# Mutational series of a minibinder against a bacterial STAS/SEC14 domain-containing protein

The target was a bacterial STAS/SEC14 domain-containing protein, or possibly one domain of it. Its site combined a helical surface, where hydrophobic and charged side chains lay side by side, with a proline-rich loop and a short C-terminal strand.

Target sequence: MSQVQLNQLLNGVTQLETADLERFAEQVNFLLAQRKTPSLPQSEAELLQQINRGLPEATQCRYDELRAKIRAESITPEEHQEFLFLVDMVEQADAERLQHLIELSQLRQVSLPLLMHQLGIHPPAVNV

Starting minibinder, 72 residues: MRDRRDKTIKILLEAMYLGEKYTDEELEEAVAGLVDGKRGEVDREEYEEFLERFRERYRYLKREFEEERRRQ

Here is the predicted structure of the unmutated complex.
Amino acid sequence: MSQVQLNQLLNGVTQLETADLERFAEQVNFLLAQRKTPSLPQSEAELLQQINRGLPEATQCRYDELRAKIRAESITPEEHQEFLFLVDMVEQADAERLQHLIELSQLRQVSLPLLMHQLGIHPPAVNV
Amino acid sequence: MRDRRDKTIKILLEAMYLGEKYTDEELEEAVAGLVDGKRGEVDREEYEEFLERFRERYRYLKREFEEERRRQ
Repeated sequence: MSQVQLNQLLNGVTQLETADLERFAEQVNFLLAQRKTPSLPQSEAELLQQINRGLPEATQCRYDELRAKIRAESITPEEHQEFLFLVDMVEQADAERLQHLIELSQLRQVSLPLLMHQLGIHPPAVNV
Repeated sequence: MRDRRDKTIKILLEAMYLGEKYTDEELEEAVAGLVDGKRGEVDREEYEEFLERFRERYRYLKREFEEERRRQ
């Protein structure tokens, strides 16, 4: 379908004088940039990046491992101190993520719960 | 004693100061989604203990926040 339409456009474009062709190319480049670049403002793109940033994978894995040892009552005192340090890191990251979510909700003029639903952030499944 | 969720609750209360208004249930769901949802399923006792601590800390911080506003 679009190949026939594209050939027709190209035939028309070859008939333009140089100045008109330059204006046409500028308009095409503008449209292409809009399609390639997210239409979101720069600050919204930055907030989304921060919201999706997450902890380093190794940090998350170590946190999960030590939490399992606490539940199994097998954690050593040294591991317990390490866990407290990781808890501080996890909580700081969660607070920063929440702050960015609140800022994004204000820019989009939606409530925080609605924004979180739109981004796929949901309460955890409860294990009975 | 350190409550790993106190920082998140504090940020939510500060957002309420900035003009966002939420029900307690909406705040509980938001905090639960941020803190425990990334780590997979949690057991029922852990989740209910989290909610009980959240309610206790939220009421305390909300009272402190409202008292600070009245001094202005």

All structures and binding effects described here were predicted by computation, and none was measured experimentally. Each design was built on the current lead, initially the starting sequence, and compared with it. Residues belong to the binder unless marked as the target's.

## Design 1: Y22G

Loop residue Y22 lay against target L112 and P113 and hydrogen-bonded to the backbone of the former. Glycine ranked lower and was not kept. The complex could not be modelled with confidence, so loss of the ring's packing was only a plausible explanation.

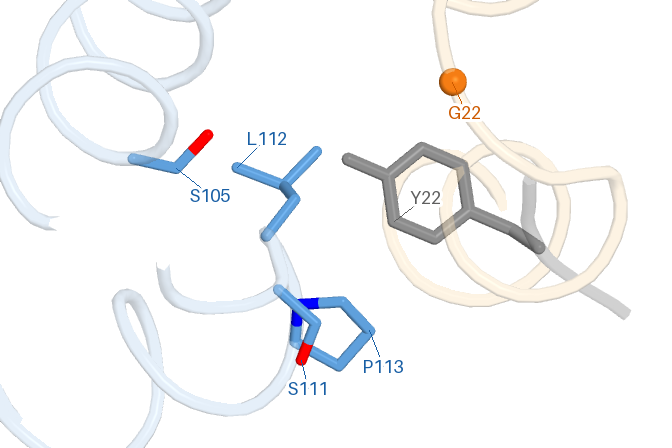
Y22G laid onto the earlier pose near target L112 and P113, with the old side chain in gray, the new residue in orange and target residues in blue. Dashes in these pictures mark polar contacts in a single prediction; only those that persist from model to model count as bonds in the text.

## Design 2: I11H/D43Q

I11 in helix 1 contacted target A95, L98 and Q99, while strand residue D43 grazed target N127. The pair was predicted to weaken binding and was dropped. No reliable pose emerged. Polar histidine may have suited the largely hydrophobic patch poorly, but its effect could not be separated from that of D43Q.

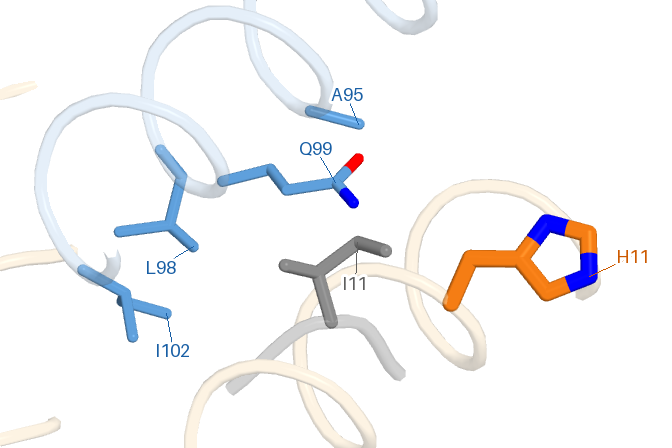
I11H laid onto the earlier pose beside target A95, L98, Q99 and I102.

## Design 3: D36F/D43P

D36 in helix 2 made marginal contact with target P124, as D43 did with target N127. Predicted affinity increased greatly, and this design became the current lead. F36 rested on target P124, whereas P43 only brushed target V126 and N127. Elsewhere, R4 lost contact with target Y63, V87 and E91. Aromatic rings stack well on proline, and P43 may have stiffened the backbone, but neither mutation was tested alone.

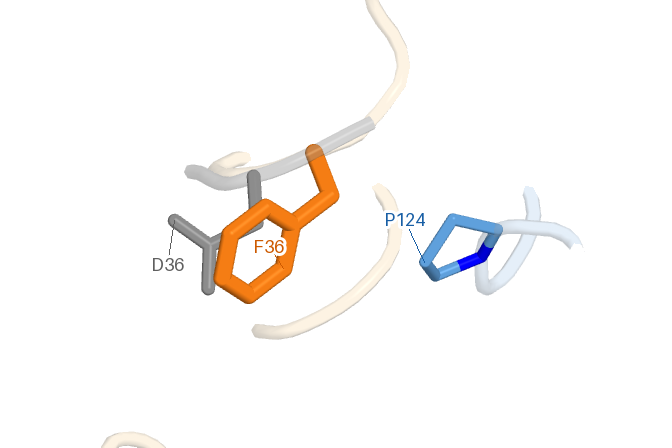
D36F beside target P124.

## Design 4: R5L/Y22R

Loop residue R5 touched target E91 and formed a salt bridge with target D94, while Y22 covered target L112 and P113. The design ranked far lower and was discarded. L5 had no stable target contact, and R22 retained only target L112. Losing both the salt bridge and the aromatic packing probably outweighed the new salt bridges made by R4 and E49.

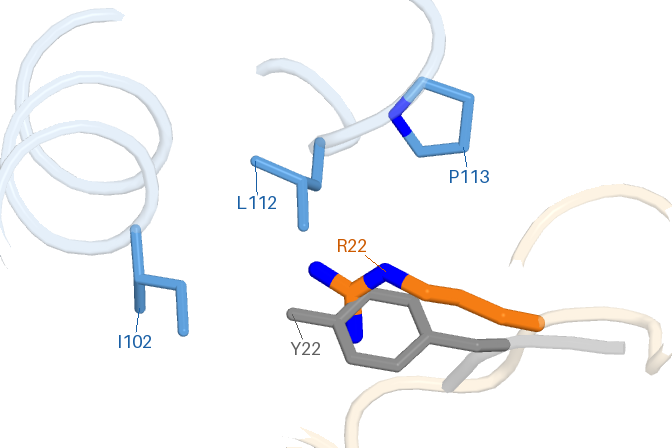
Y22R with target I102, L112 and P113.

## Design 5: A32P/L34A

In helix 2, A32 sat against target P123, and L34 against target D94 and R97. These mutations were predicted to be very harmful, so the current lead stood. P32 only skimmed target P123 and P124, and A34 made a backbone hydrogen bond to target R97. Proline may have distorted the helix, while alanine probably left space that leucine had filled.

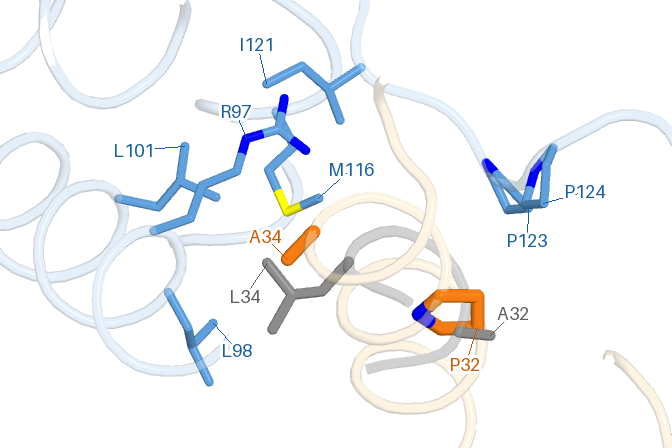
A32P and L34A among target R97, L98, M116, P123 and P124.

## Design 6: A30I

A30 in helix 2 reached only target M116. Isoleucine was predicted to strengthen binding and was carried forward. I30 contacted target L112 and P113 as well as M116, suggesting that the larger side chain filled this hydrophobic patch better.

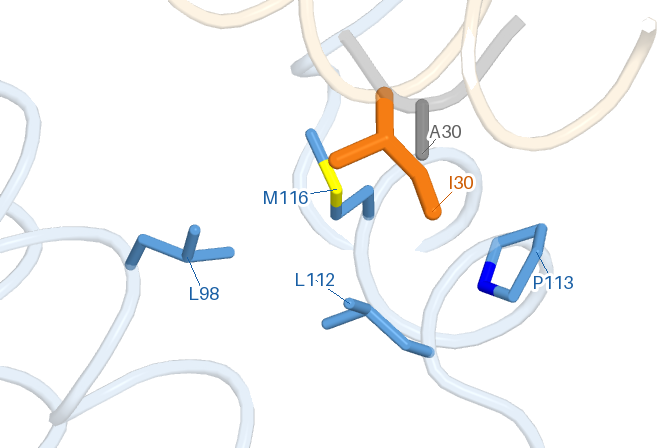
A30I with target L98, L112, P113 and M116.

## Design 7: R5F/K38R

In the current lead, loop residues R5 and K38 made only glancing contact with target E91 and G54, respectively. The double mutant ranked higher and took over as the current lead. R38 formed a salt bridge with target E57, while F5 still only grazed target E91. M1 also settled against target R67 and F83, and K7 against target A95. Either the salt bridge or the rearranged N-terminus could have accounted for the gain.

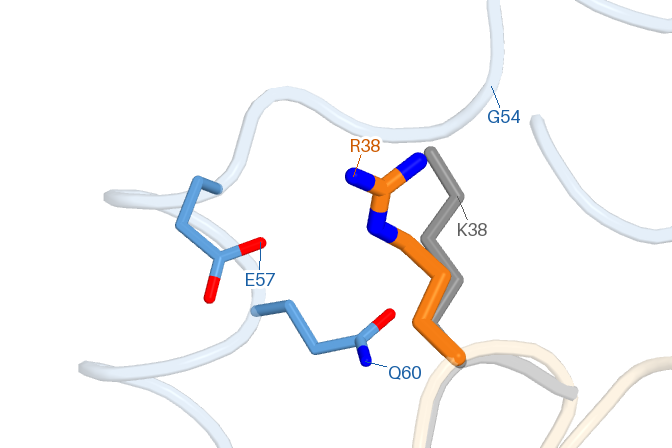
K38R near target G54, E57 and Q60.

## Design 8: F5N/E41A

F5 lay at the edge of target E91, and strand residue E41 hydrogen-bonded to target N127. Predicted affinity decreased, and neither mutation was retained. N5 had no lasting contact, A41 touched target A125 in place of the hydrogen bond, and M1 left target R67 and F83. The cost may have arisen at the strand, the N-terminus or both.

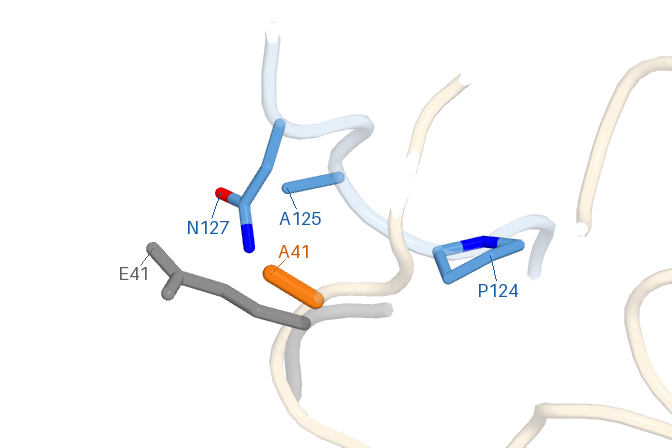
E41A alongside target P124, A125 and N127.

## Design 9: E46Y

E46 in helix 3 sat just within reach of target R67 and R71. Tyrosine was predicted to be harmful and was set aside. Y46 scarcely met target R71, and M1 and R2 lost packing, although D3 and R38 gained polar contacts. Removing a negative charge near the arginines may have weakened electrostatic attraction.

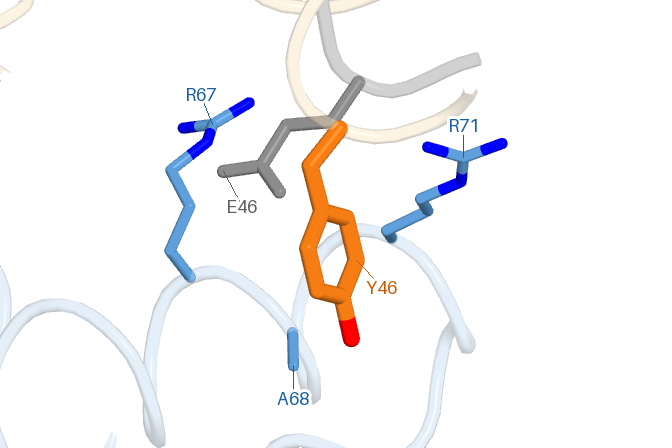
E46Y near target R67, A68 and R71.

## Design 10: G40M

Loop residue G40 shared a backbone hydrogen bond with target A125. Methionine was predicted to be harmless but offered no clear gain, so glycine stayed. M40 made the same bond, which presumably needed no particular side chain.

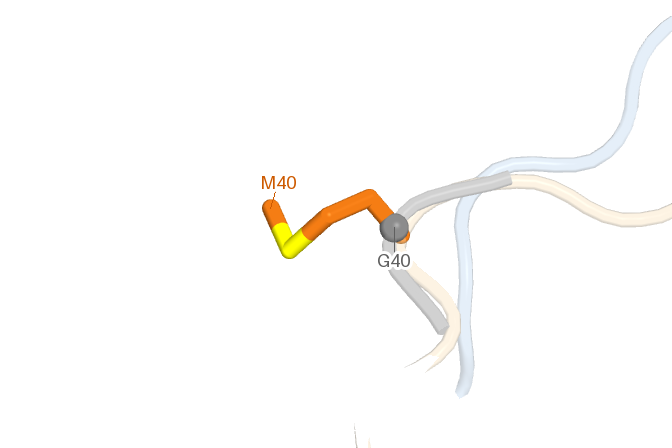
G40M, with no target residue close enough to be drawn.

## Design 11: F5L/E49A

F5 brushed target E91, and E49 in helix 3 formed salt bridges with target R67 and R71. This combination ranked lower, leaving the current lead in place. L5 kept the faint contact, but A49 no longer engaged the target, and M1 lost packing. The missing salt bridges were a likely cause, although F5L may have contributed.

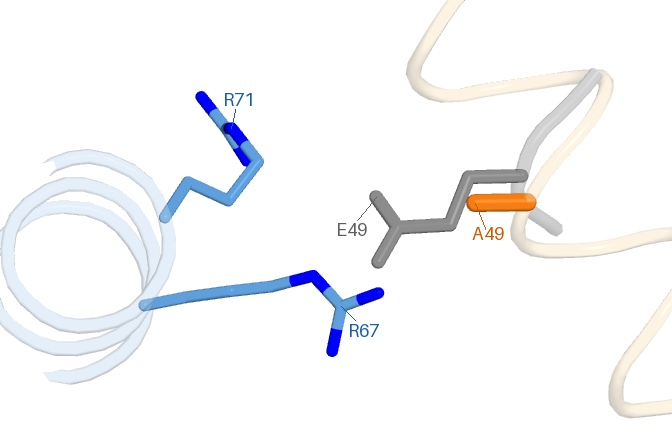
E49A with target R67 and R71.

## Design 12: I11V/E46L

I11 rested on target A95 and L98, and E46 bordered target R67 and R71. Together the mutations were predicted to weaken binding, and both were dropped. V11 reached only target L98, L46 made no steady contact, and N-terminal packing was again reduced. Shortening residue 11 and neutralizing residue 46 could each have mattered, the latter in line with E46Y.

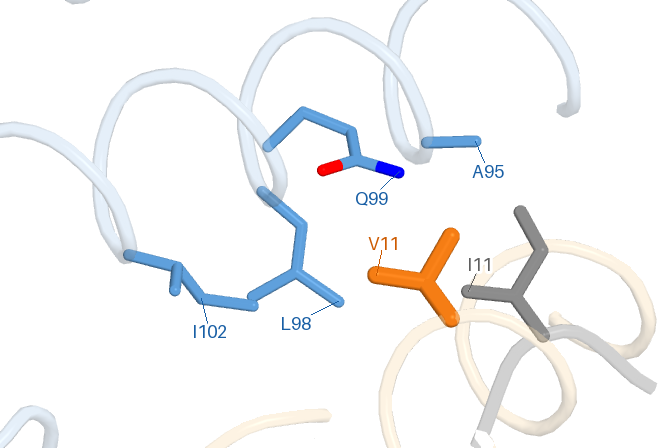
I11V facing target A95, L98, Q99 and I102.

## Design 13: E41D/Y47S

E41 hydrogen-bonded to target N127, while Y47 in helix 3 spanned target P124 and V126. Predicted affinity decreased, and the current lead was unchanged. D41 touched target N127 without the hydrogen bond, and S47 held only target V126. E29, F36 and G40 also lost contacts along the target's tail, suggesting that the smaller side chains loosened this whole region.

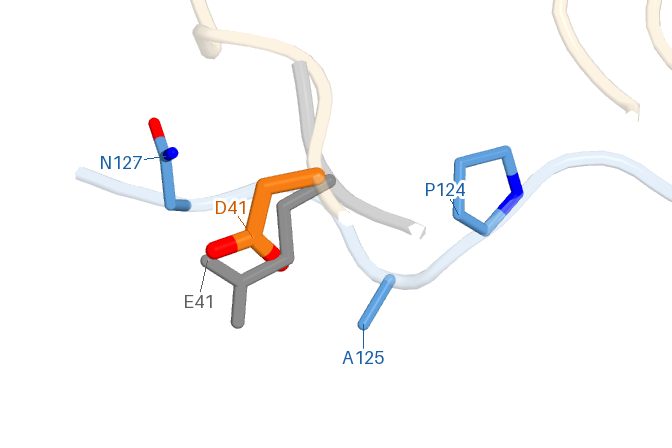
E41D next to target P124, A125 and N127.

## Design 14: I30L

I30 occupied the patch formed by target L112, P113 and M116. Leucine ranked about the same, so isoleucine remained. L30 met the same residues, although E41 lost its hydrogen bond to target N127. Hydrophobic bulk appeared to matter more here than branching.

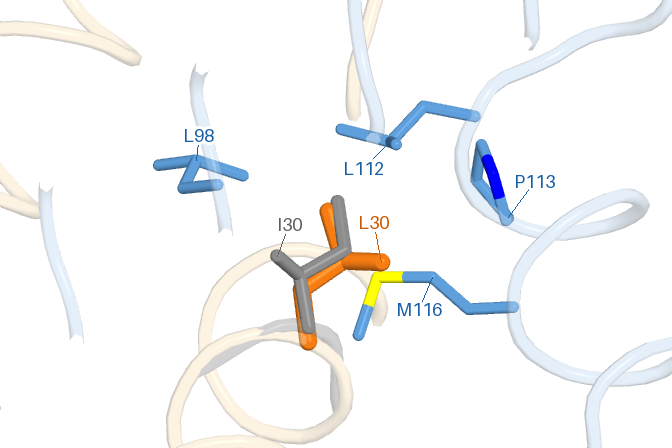
I30L among target L98, L112, P113 and M116.

## Design 15: P43A/E49K

P43 lightly touched target V126 and N127, and E49 paired with target R67 and R71. The change was predicted to be harmful and was not adopted. A43 remained peripheral, and K49 had no stable target contact. Lysine was probably repelled by the arginines, though losing proline's rigidity may also have played a part.

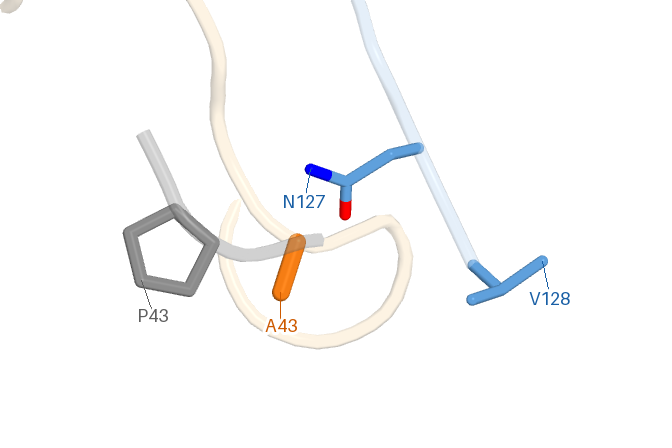
P43A near target N127 and V128.

## Design 16: V42I

Strand residue V42 leaned on target P124 and formed backbone hydrogen bonds with target A125 and N127. Predicted affinity was essentially unchanged, and valine was kept. I42 preserved these interactions, probably because both β-branched residues suit a strand, although Y47 lost contact with target P124.

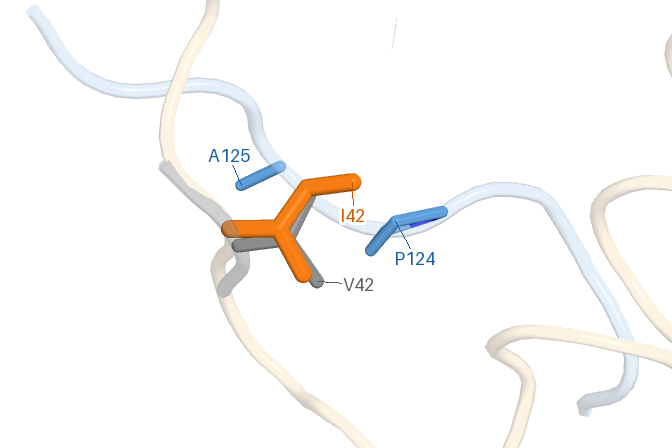
V42I beside target P124 and A125.

## Design 17: D3E/T8A

Loop residue D3 grazed target V87 and E91, and T8 in helix 1 pressed against target L98. The design ranked lower and was not carried forward. E3 made only faint contact with target R67 and E91, A8 hardly reached target L98, and M1 and R2 lost packing. Poorer coverage of the leucine or a shifted N-terminus could have explained the result.

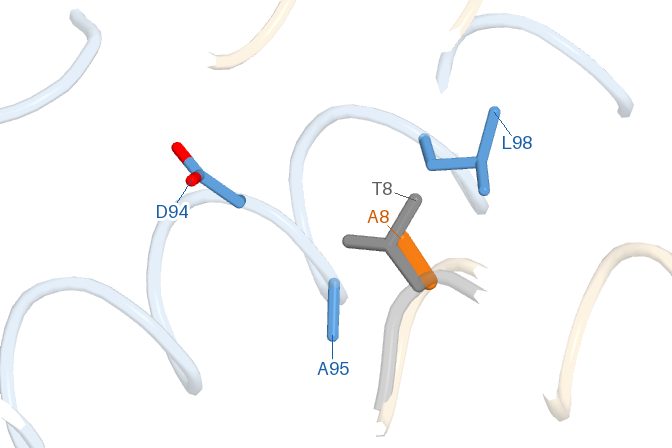
T8A with target D94, A95 and L98.

## Final design: R5F/A30I/D36F/K38R/D43P

Design 7 was the best overall. It ranked far higher than the start, and its interface was predicted with confidence.

Final sequence: MRDRFDKTIKILLEAMYLGEKYTDEELEEIVAGLVFGRRGEVPREEYEEFLERFRERYRYLKREFEEERRRQ

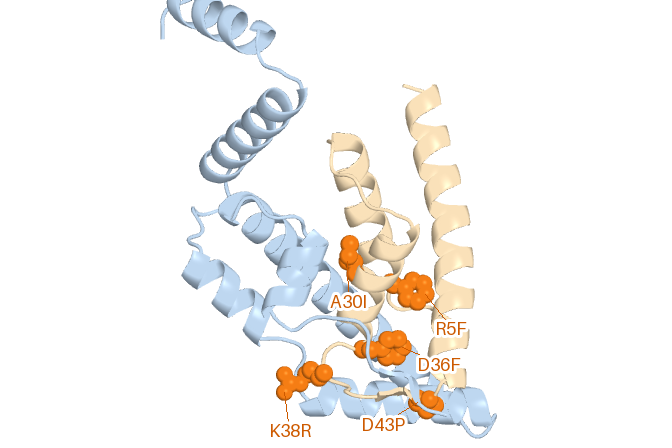
The final complex, with the target in pale blue, the binder in pale orange and the side chains that differ from the start as orange spheres.

## What the target wants from a binder

The predictions favored nonpolar coverage of the target's helices, with T8, I11, L12 and L34 on target L98, and Y22 on target L112 and P113. The clearest single preference was for isoleucine or leucine over alanine at position 30, against target L112, P113 and M116.

Along the target's tail, they favored backbone pairing through G40, V42 and R44, flanked by aromatic F36 and Y47 on target P124. Position 40 tolerated methionine, and position 42 isoleucine. At the rim, they favored complementary charge, with glutamates at 46 and 49 near target R67 and R71, and arginine at 38 beside target E57. Many of these preferences came from paired mutations, as did the support for F5, E41 and P43, so individual contributions remained uncertain.

The predictions argued against removing the ring at 22, shrinking the side chains that covered hydrophobic patches, placing proline within helix 2, and neutralizing or reversing the charges facing the target's arginines.